# Fitting a helical minibinder to a Bdellovibrio HPt domain

The site on this HPt domain-containing protein from Bdellovibrio poses a problem of mixed chemistry. Its helices set greasy side chains among arginines, lysines and small polar groups, so a binder has to cover the former without stranding the latter away from water. Here a 93-residue minibinder meets that problem in rounds, each editing the running best. All structures and outcomes are computational predictions, judged at the interface, and none is measured.

Target: MEIDSDLVGVSKQLRALSGFDSHAFNHLLEDTTANTVLRILARFCVSLNECIPALERGSISGESEVVWKAAHKLAGSAEMLGFKEFGKRSKDLSWQLKQSEHIGENLEDVTLYVAQARQLAIHLEAVFPNQKRYL

Starting binder: RRRRERRERRRELIRELREIIRLLRKFLRSLERGDEDAFYYASEDMADILFDVAYELIKDYFNDPDPEIRRLFRELRRLADEIKRRVRRRRRR

Modelled complex:
């Protein structure tokens, strides 16, 4: 059906991403169905797009807590879906900022992370344009 | 025709809920084993995402008399809460 076609197309494009963890993605597919994987991915896209404005506001305001909470939210789900590098950076940044009361010395790392999050969101819109069907 | 479609949708819902339960159980087992990756796969956020997916599937069926749907949703909530509890314990050094 159309669900299987969506998964094939999305999967192909995701596996072509530099640093994508096909093993993690395959593991998820083995545990559940195409429809459920696409629903999980769609929910991750929503979470990512909701977090990006929070990350941007936090980087401008200097509020460490706003940034690390958003990064922590994305870490586990990103790696489960196969975005291993982004997931690891999310976790590392979250821990760094949780240890620090203000962004200050971490601003360069935060700025880079926000750019990475935006690039992932743009890519996911391109490879999964019908994601709203799975919400 | 309309009744057949409703019954078919209910069967699909039950199948999908069982799949999400299976996934949550796998994450919980990983946490119980203490795998290095377990904290990663079974994060609070991942438990929340899986529960939210399940909630959106079931929300129109909350008053459905089918006891299997109600049983599956209770099990989903229990699993998500247990994963979150264990993740919170491990997050504290």
């Amino acid at each position: 059906m159309e669900i299987d076609s969506d998964l094939v197309g999305v999967s192909k494009q995701l596996r072509a991403l530099s640093g994508f963890d096909s093993h993690a993605f395959n593991h998820l597919l083995e545990d559940t169905t195409a429809n459920t994987v696409l629903r999980i991915l769609a929910r991750f896209c929503v979470s990512l797009n909701e977090c990006i404005p929070a990350l941007e506001r936090g980087s401008i305001s200097g509020e460490s807590e706003v940034v690390w909470k958003a990064a922590h939210k994305l870490a586990g789900s990103a790696e489960m879906l196969g975005f291993k590098e982004f997931g690891k950076r999310s976790k590392d940044l979250s821990w760094q900022l949780k240890q620090s009361e203000h962004i200050g010395e971490n601003l360069e790392d935060v700025t880079l992370y926000v750019a990475q999050a935006r690039q992932l969101a743009i890519h996911l819109e391109a490879v999964f344009p019908n994601q709203k069907r799975y919400l | 025709r309309r009744r057949r479609e409703r019954r078919e949708r209910r069967r699909e819902l039950i199948r999908e809920l069982r799949e999400i339960i299976r996934l949550l159980r796998k994450f919980l087992r990983s946490l119980e084993r203490g795998d290095e990756d377990a904290f990663y796969y079974a994060s609070e956020d991942m438990a929340d995402i899986l529960f939210d997916v399940a909630y959106e599937l079931i929300k129109d069926y909350f008053n459905d008399p089918d006891p299997e749907i109600r049983r599956l949703f209770r099990e989903l909530r229990r699993l998500a809460d247990e994963i979150k509890r264990r993740v919170r314990r491990r997050r504290r050094r």

## 1. What does R15A do away from the interface?

The binder's R15, in helix 1, has no lasting contact with the target.

Result: Computed binding goes up, and R15A is kept. Alanine makes no contact either, but the neighboring E16 gains a salt bridge with target R39. Removing a positive charge may free that glutamate to pair across the interface.

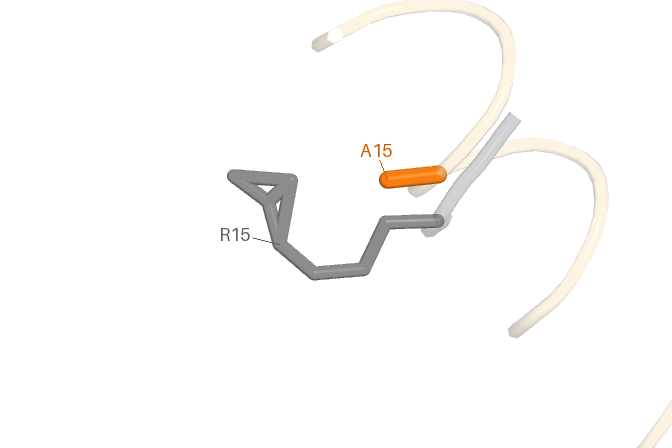
R15A, with no target residue near enough to draw; in all close-ups the old side chain is gray, the new one orange and the target blue. Each close-up shows one of several predicted models, with close polar atoms joined by dashes; the text counts only contacts that most of the models share.

## 2. How does the charge reversal E19K fare?

One turn along helix 1, the binder's E19 hydrogen-bonds to target T32.

Result: The edit is computed to be favorable and carries forward. K19 hydrogen-bonds to the backbone of T32 and packs against T32 and T33, plausibly helped by lysine's longer hydrocarbon stem. Binder E16 trades target N35 and R39 for T33 and T36.

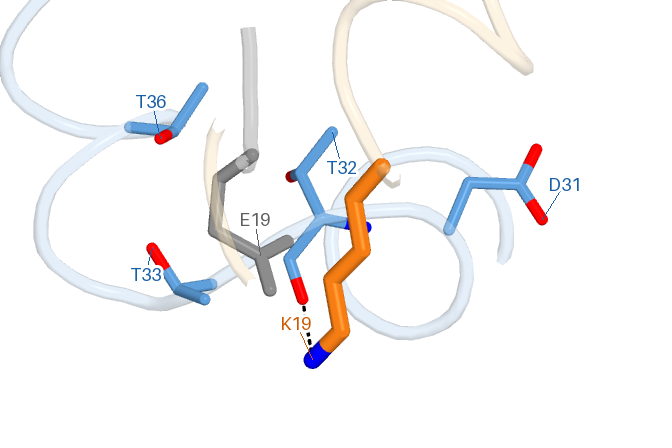
E19K with target D31, T32, T33 and T36.

## 3. What comes of E16N, F27M and Y40F together?

In helix 1, binder E16 hydrogen-bonds to target T33 and T36, and F27 rests on target M80. In helix 2, Y40 lies against target A75 and K91.

Result: Computed binding holds about level, so the running best stands. N16 only grazes T33, and M27 and F40 have no steady partners. Binder M46 gains packing on target I40, which may offset the losses.

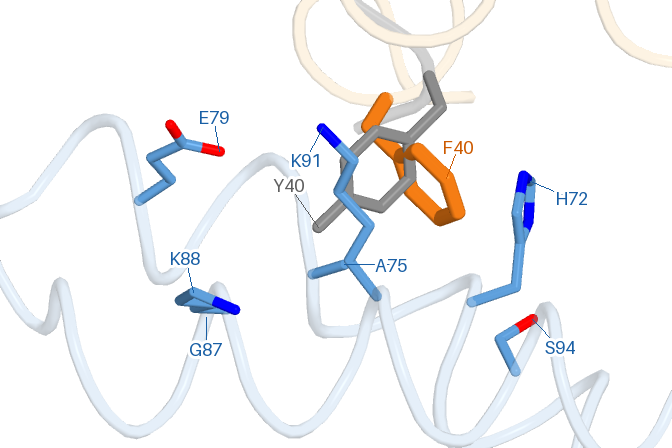
Y40F with target H72, A75, E79 and K91 among the surrounding residues.

## 4. What about E16D, M46L and L57Y?

Binder E16 still holds target T33 and T36. In helix 3, M46 packs against target S77 and M80, while L57 skims target N35 and R39.

Result: Computed binding goes up, and all three edits are kept. Y57 hydrogen-bonds to N35 and T36 and packs on R39, L46 adds target G76 to its contacts, and D16 keeps only packing on T33. Tyrosine seems suited to this polar patch, offering both a ring and a hydroxyl, but no single edit can take the credit.

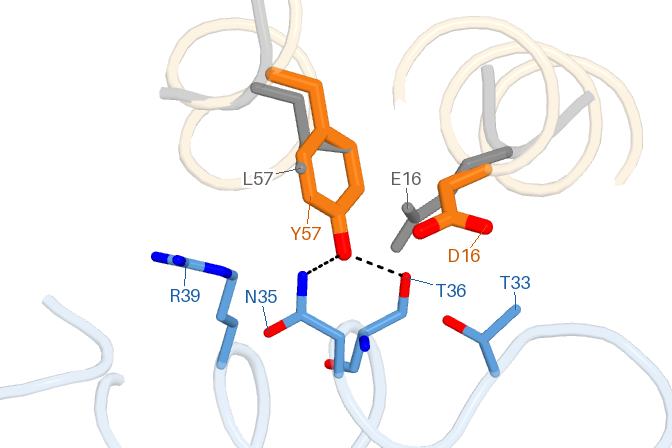
L57Y and E16D with target T33, N35, T36 and R39.

## 5. How does helix 3 respond to D45E and V53A?

Binder D45 lies against target K73, and V53 packs on target R39 and R43.

Result: Computed binding goes down sharply, and the binder has no reliable predicted placement. Alanine may be too small to cover the hydrocarbon stems of the arginines, although the longer acid at 45 could also be responsible.

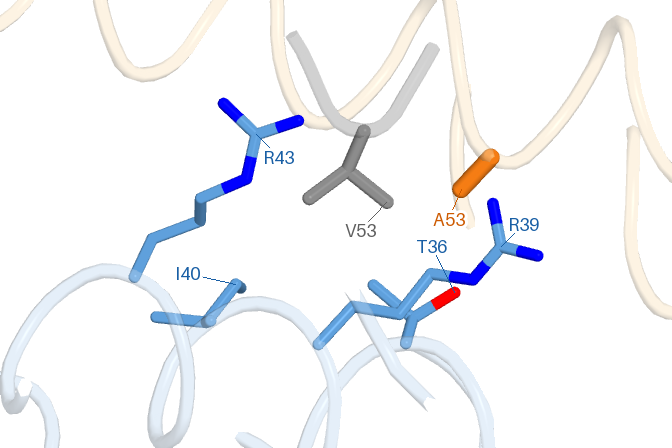
V53A with target T36, R39, I40 and R43.

## 6. What happens with D52Y and V53K?

In the same helix, binder D52 just brushes target R43, next to where V53 meets R39 and R43.

Result: The pair is computed to be strongly unfavorable, again without a dependable bound arrangement. Lysine would put a positive charge beside two arginines. Both this round and the previous one remove V53, which suggests it matters, but neither isolates it.

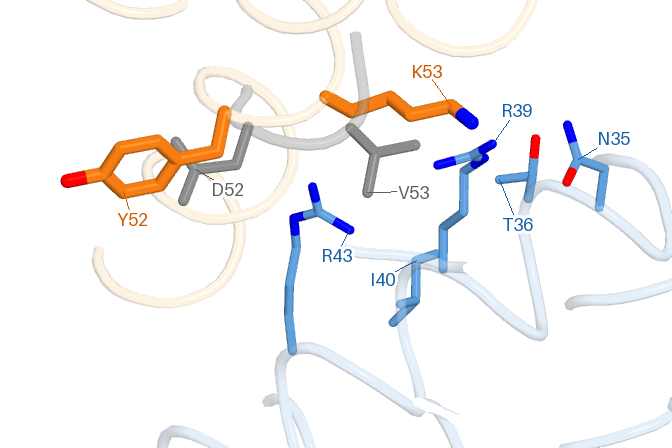
V53K and D52Y, laid onto the earlier design's pose, with target N35, T36, R39, I40 and R43.

## 7. What does Y41D do in helix 2?

The binder's Y41 makes only glancing contact with target G76.

Result: Computed binding falls steeply, and the prediction cannot place the binder with confidence. So faint a contact does not explain this. Perhaps the ring supports the binder's local shape, or a charge is poorly accommodated here.

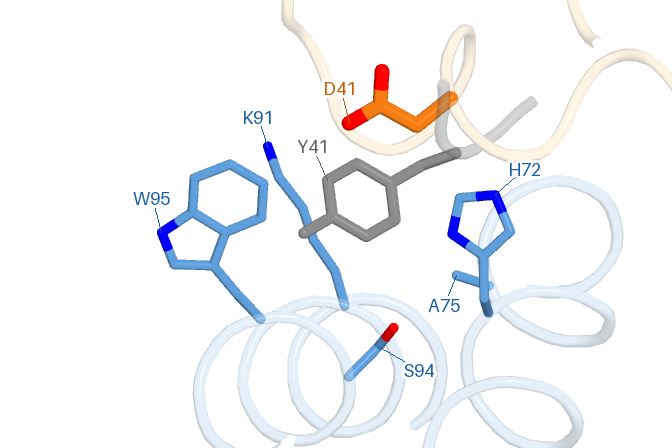
Y41D with target H72, A75, K91, S94 and W95.

## 8. How does Y57E compare with the ring?

Binder Y57, in helix 3, hydrogen-bonds to target N35 and T36 and leans on R39.

Result: This swap is computed to be highly unfavorable. E57 retains just a hydrogen bond to T36, and binder V53 loses its packing on target R43. An acid might seem a natural partner for R39, but no salt bridge appears. Tyrosine's reach and flat surface probably serve better.

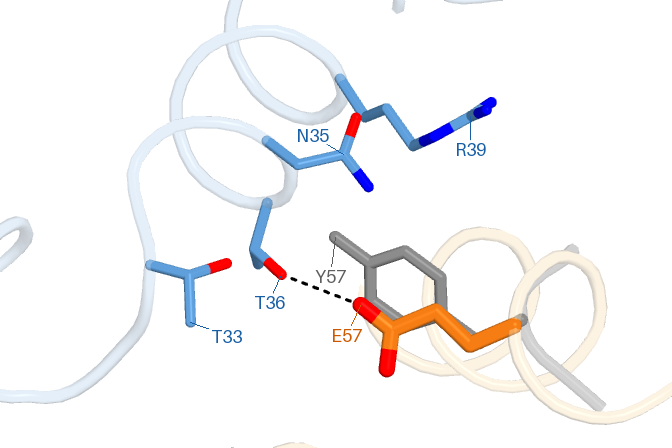
Y57E with target T33, N35, T36 and R39.

## 9. What does a larger ring, Y40W, change?

In the running best, binder Y40 in helix 2 packs against target H72.

Result: Computed binding is essentially unchanged, and tyrosine stays. W40 touches target H72 and K98 only lightly, so its extra surface seems to go unused.

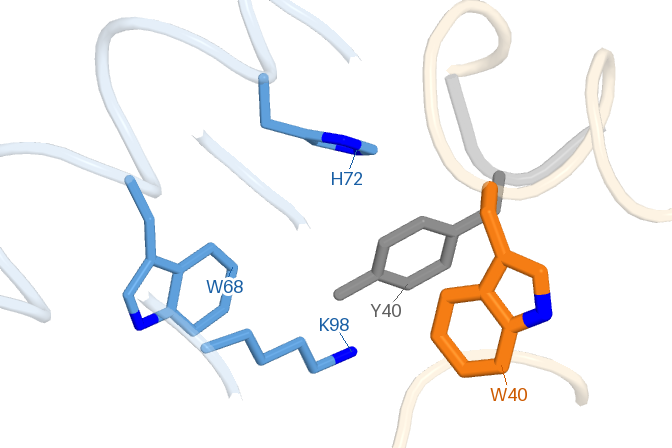
Y40W with target W68, H72 and K98.

## 10. What do S43P and D45H do at the start of helix 3?

Binder S43 grazes target H72, and D45 rests against target K73.

Result: Computed binding goes up, and both edits join the running best. H45 still packs on K73, while P43 has no steady contact. Elsewhere, binder F27 regains target M80, Y40 gains target W95, and Y41 settles onto target G76. Proline often suits a helix's first turn and may steady the neighboring aromatics, though its effect cannot be separated from histidine's.

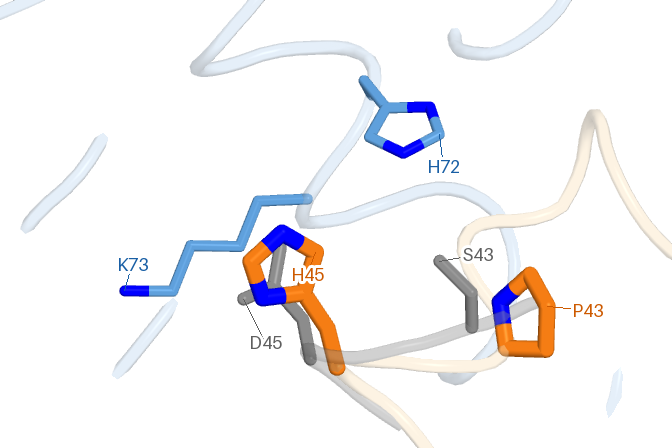
D45H and S43P with target H72 and K73.

## 11. Does D60E make a difference?

Binder D60 sits in the loop after helix 3, with no persistent target contact.

Result: Computed binding stays about the same, and the edit is not kept. E60 also finds no partner, as might be expected for a similar acid away from the interface.

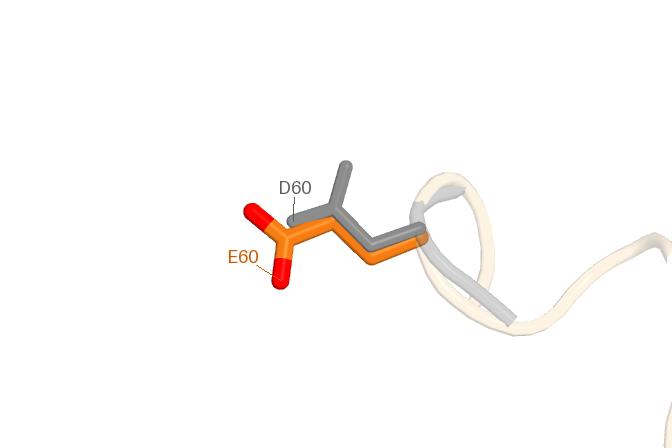
D60E, with no target residue near enough to draw.

## 12. How does Y41D fare in the current design?

Binder Y41 now packs against target A75, G76, E79 and K91, and its backbone hydrogen-bonds to that of G76.

Result: Computed binding goes down. D41 makes only a hydrogen bond, involving backbone, with target H72. The binder also loses the F27 contact with target M80 and the E44 bond to H72. Aspartate is probably too short and polar to cover the flat patch formed by alanine and glycine.

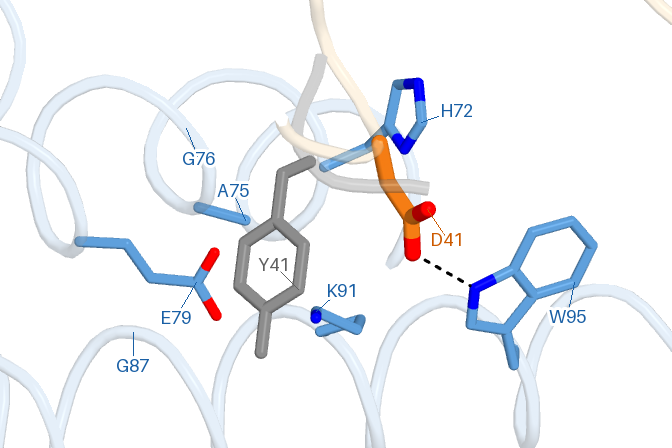
Y41D with target H72, A75, G76, E79, G87, K91 and W95.

## 13. What does K26R do to a charge pair?

Binder K26, in helix 1, forms a salt bridge with target D31.

Result: Computed binding hardly moves, so lysine remains. R26 makes the same bridge, suggesting that either positive side chain will serve.

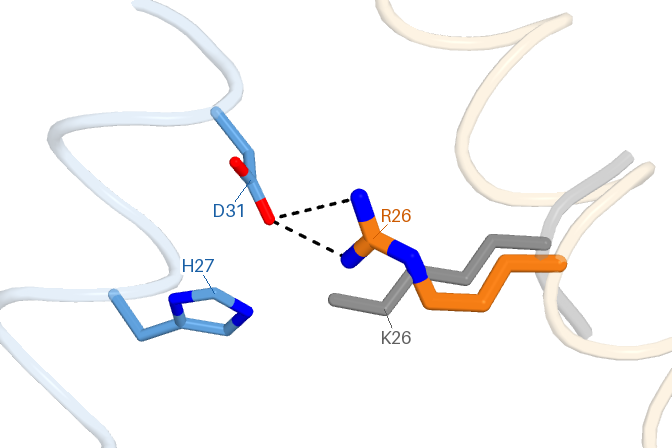
K26R with target H27 and D31.

## 14. What follows from L23F with Y40W?

Binder L23, in helix 1, lightly touches target L28, D31, T32 and M80. Y40 now packs on target K91 and W95.

Result: The combination is computed to be very unfavorable. F23 packs on L28, D31 and M80, and W40 adds target S94 and K98, but binder F27 loses M80. The bulkier rings may disturb the overall fit even as they touch more surface.

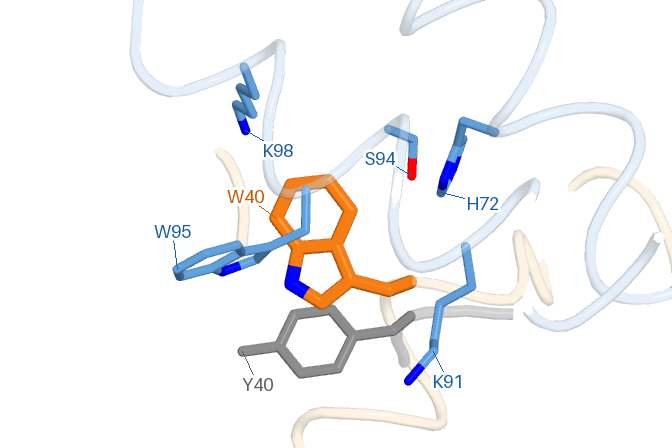
Y40W with target H72, K91, S94, W95 and K98.

## 15. What about Y40W with A42I and D60E?

Binder Y40 lies on target K91 and W95. A42, in the loop before helix 3, packs on target H72, and D60 has no steady partner.

Result: Computed binding goes down a long way. W40 spreads over target H72, K91, S94 and W95, and binder D37 gains a salt bridge with K91. However, I42 loses hold of H72, as does binder E44, and E60 stays free. Since D60E alone is neutral, added bulk at 40 or 42 is the likelier cause.

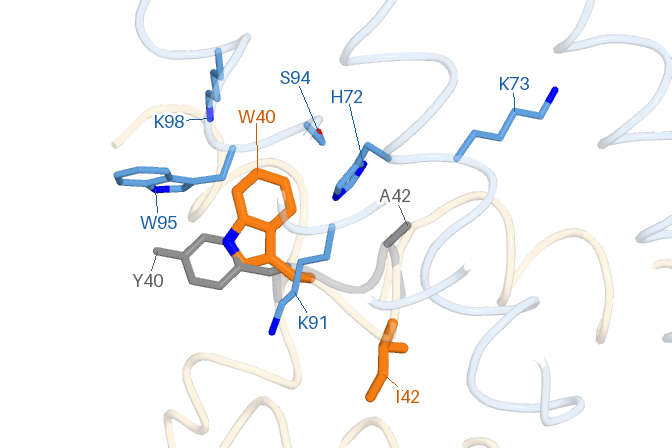
Y40W and A42I with target H72, K73, K91, S94, W95 and K98.

## 16. How do L23F, Y40W and E56Q combine?

Binder L23 skims the patch around target L28, and Y40 packs on target K91 and W95. E56, in helix 3, brushes target R39, R43 and L135.

Result: Computed binding again drops heavily. F23 packs on target L28 and D31, W40 extends to S94 and K98, and Q56 keeps the same faint contacts. Binder I20 loses target T36, and F27 loses M80. Y40W is common to rounds 14 to 16, so it may fit poorly since round 10, but its only solo test, before then, is neutral.

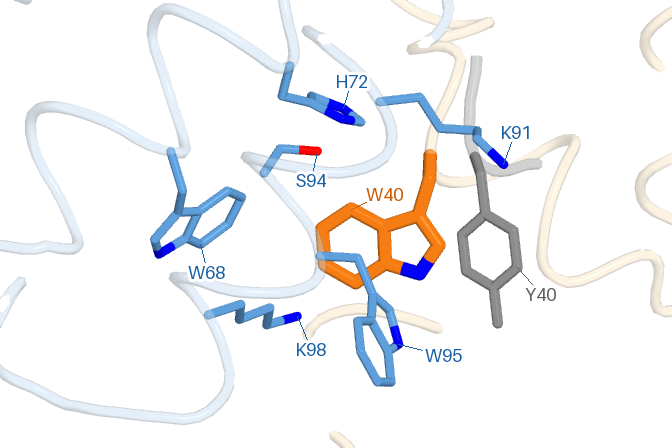
Y40W with target W68, H72, K91, S94, W95 and K98.

## 17. What do K26R and E56Q do as a pair?

Binder K26 bridges to target D31, and E56 sits loosely by target R39, R43 and L135.

Result: Computed binding shows no real change, and neither edit is kept. R26 and Q56 reproduce the old contacts. The charge at 56 appears dispensable, making E56Q an unlikely cause of the previous round's drop.

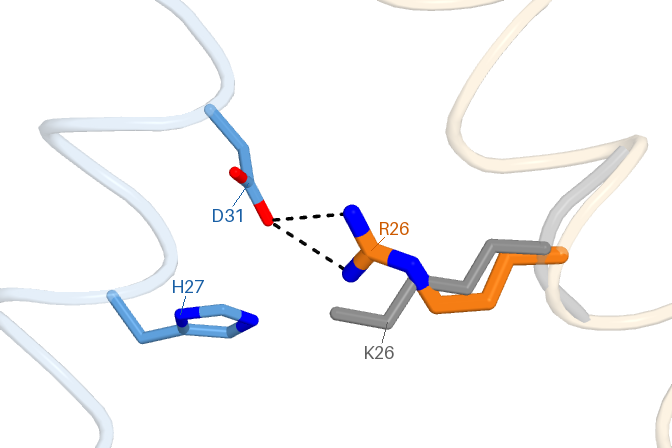
K26R with target H27 and D31.

## 18. How does Y41R sit at this site?

Binder Y41, in helix 2, covers target A75, G76, E79 and K91.

Result: The edit is computed to be unfavorable. R41 packs only on K91, bringing two positive charges close, and binder E44 loses its bond to target H72. With aspartate also faring poorly, the shared problem is probably loss of the ring, perhaps compounded here by repulsion.

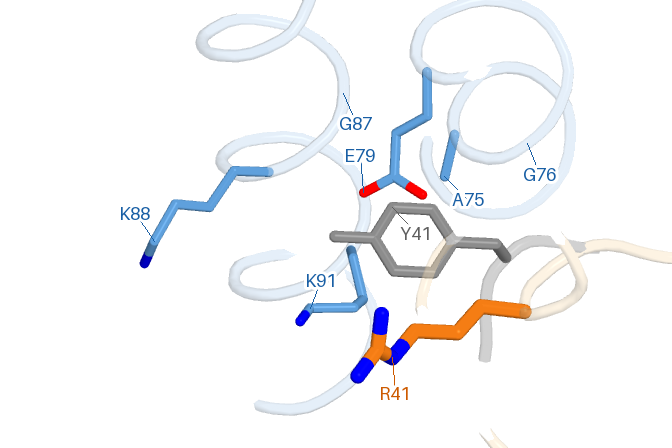
Y41R with target A75, G76, E79, G87, K88 and K91.

## What the target wants

The overall best is the design from round 10, carrying R15A, E16D, E19K, S43P, D45H, M46L and L57Y. Its computed binding is far above the starting design's, and its interface is predicted with confidence.

Final binder: RRRRERRERRRELIADLRKIIRLLRKFLRSLERGDEDAFYYAPEHLADILFDVAYEYIKDYFNDPDPEIRRLFRELRRLADEIKRRVRRRRRR

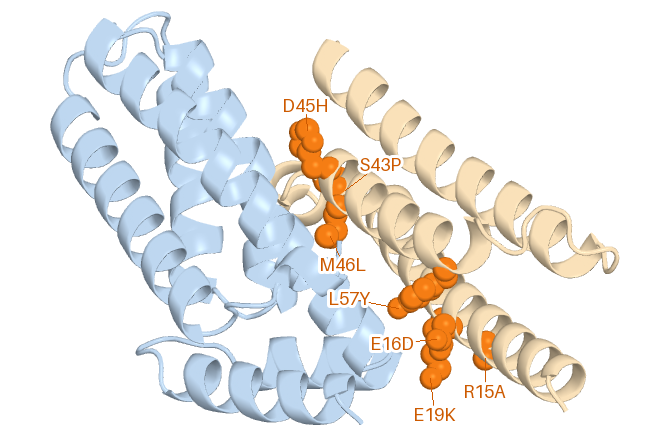
The final complex, with the target pale blue, the binder pale orange and side chains that differ from the start as orange spheres.

The predictions most clearly favor two binder tyrosines. Y41 covers the target's A75–G76 patch, and Y57 hydrogen-bonds to target N35 and T36 while packing on R39. Between them, compact hydrophobic side chains carry helix 3: binder L46 on target G76, S77 and M80, I49 and L50 on target I40, and V53 on target R39 and R43.

Around that core, the favored design has lysine at binder position 19 against target T32, a positive charge at 26 for target D31, and alanine at 15. Proline at 43 and histidine at 45 are favored as a pair. Binder positions 56 and 60 tolerate the conservative swaps tried.

The predictions argue against charged replacements for Y41 and an acid at 57. Less certainly, since these edits come in combinations, they argue against shrinking or charging V53 and enlarging binder positions 23, 40 or 42, even where a bigger ring touches more of the target.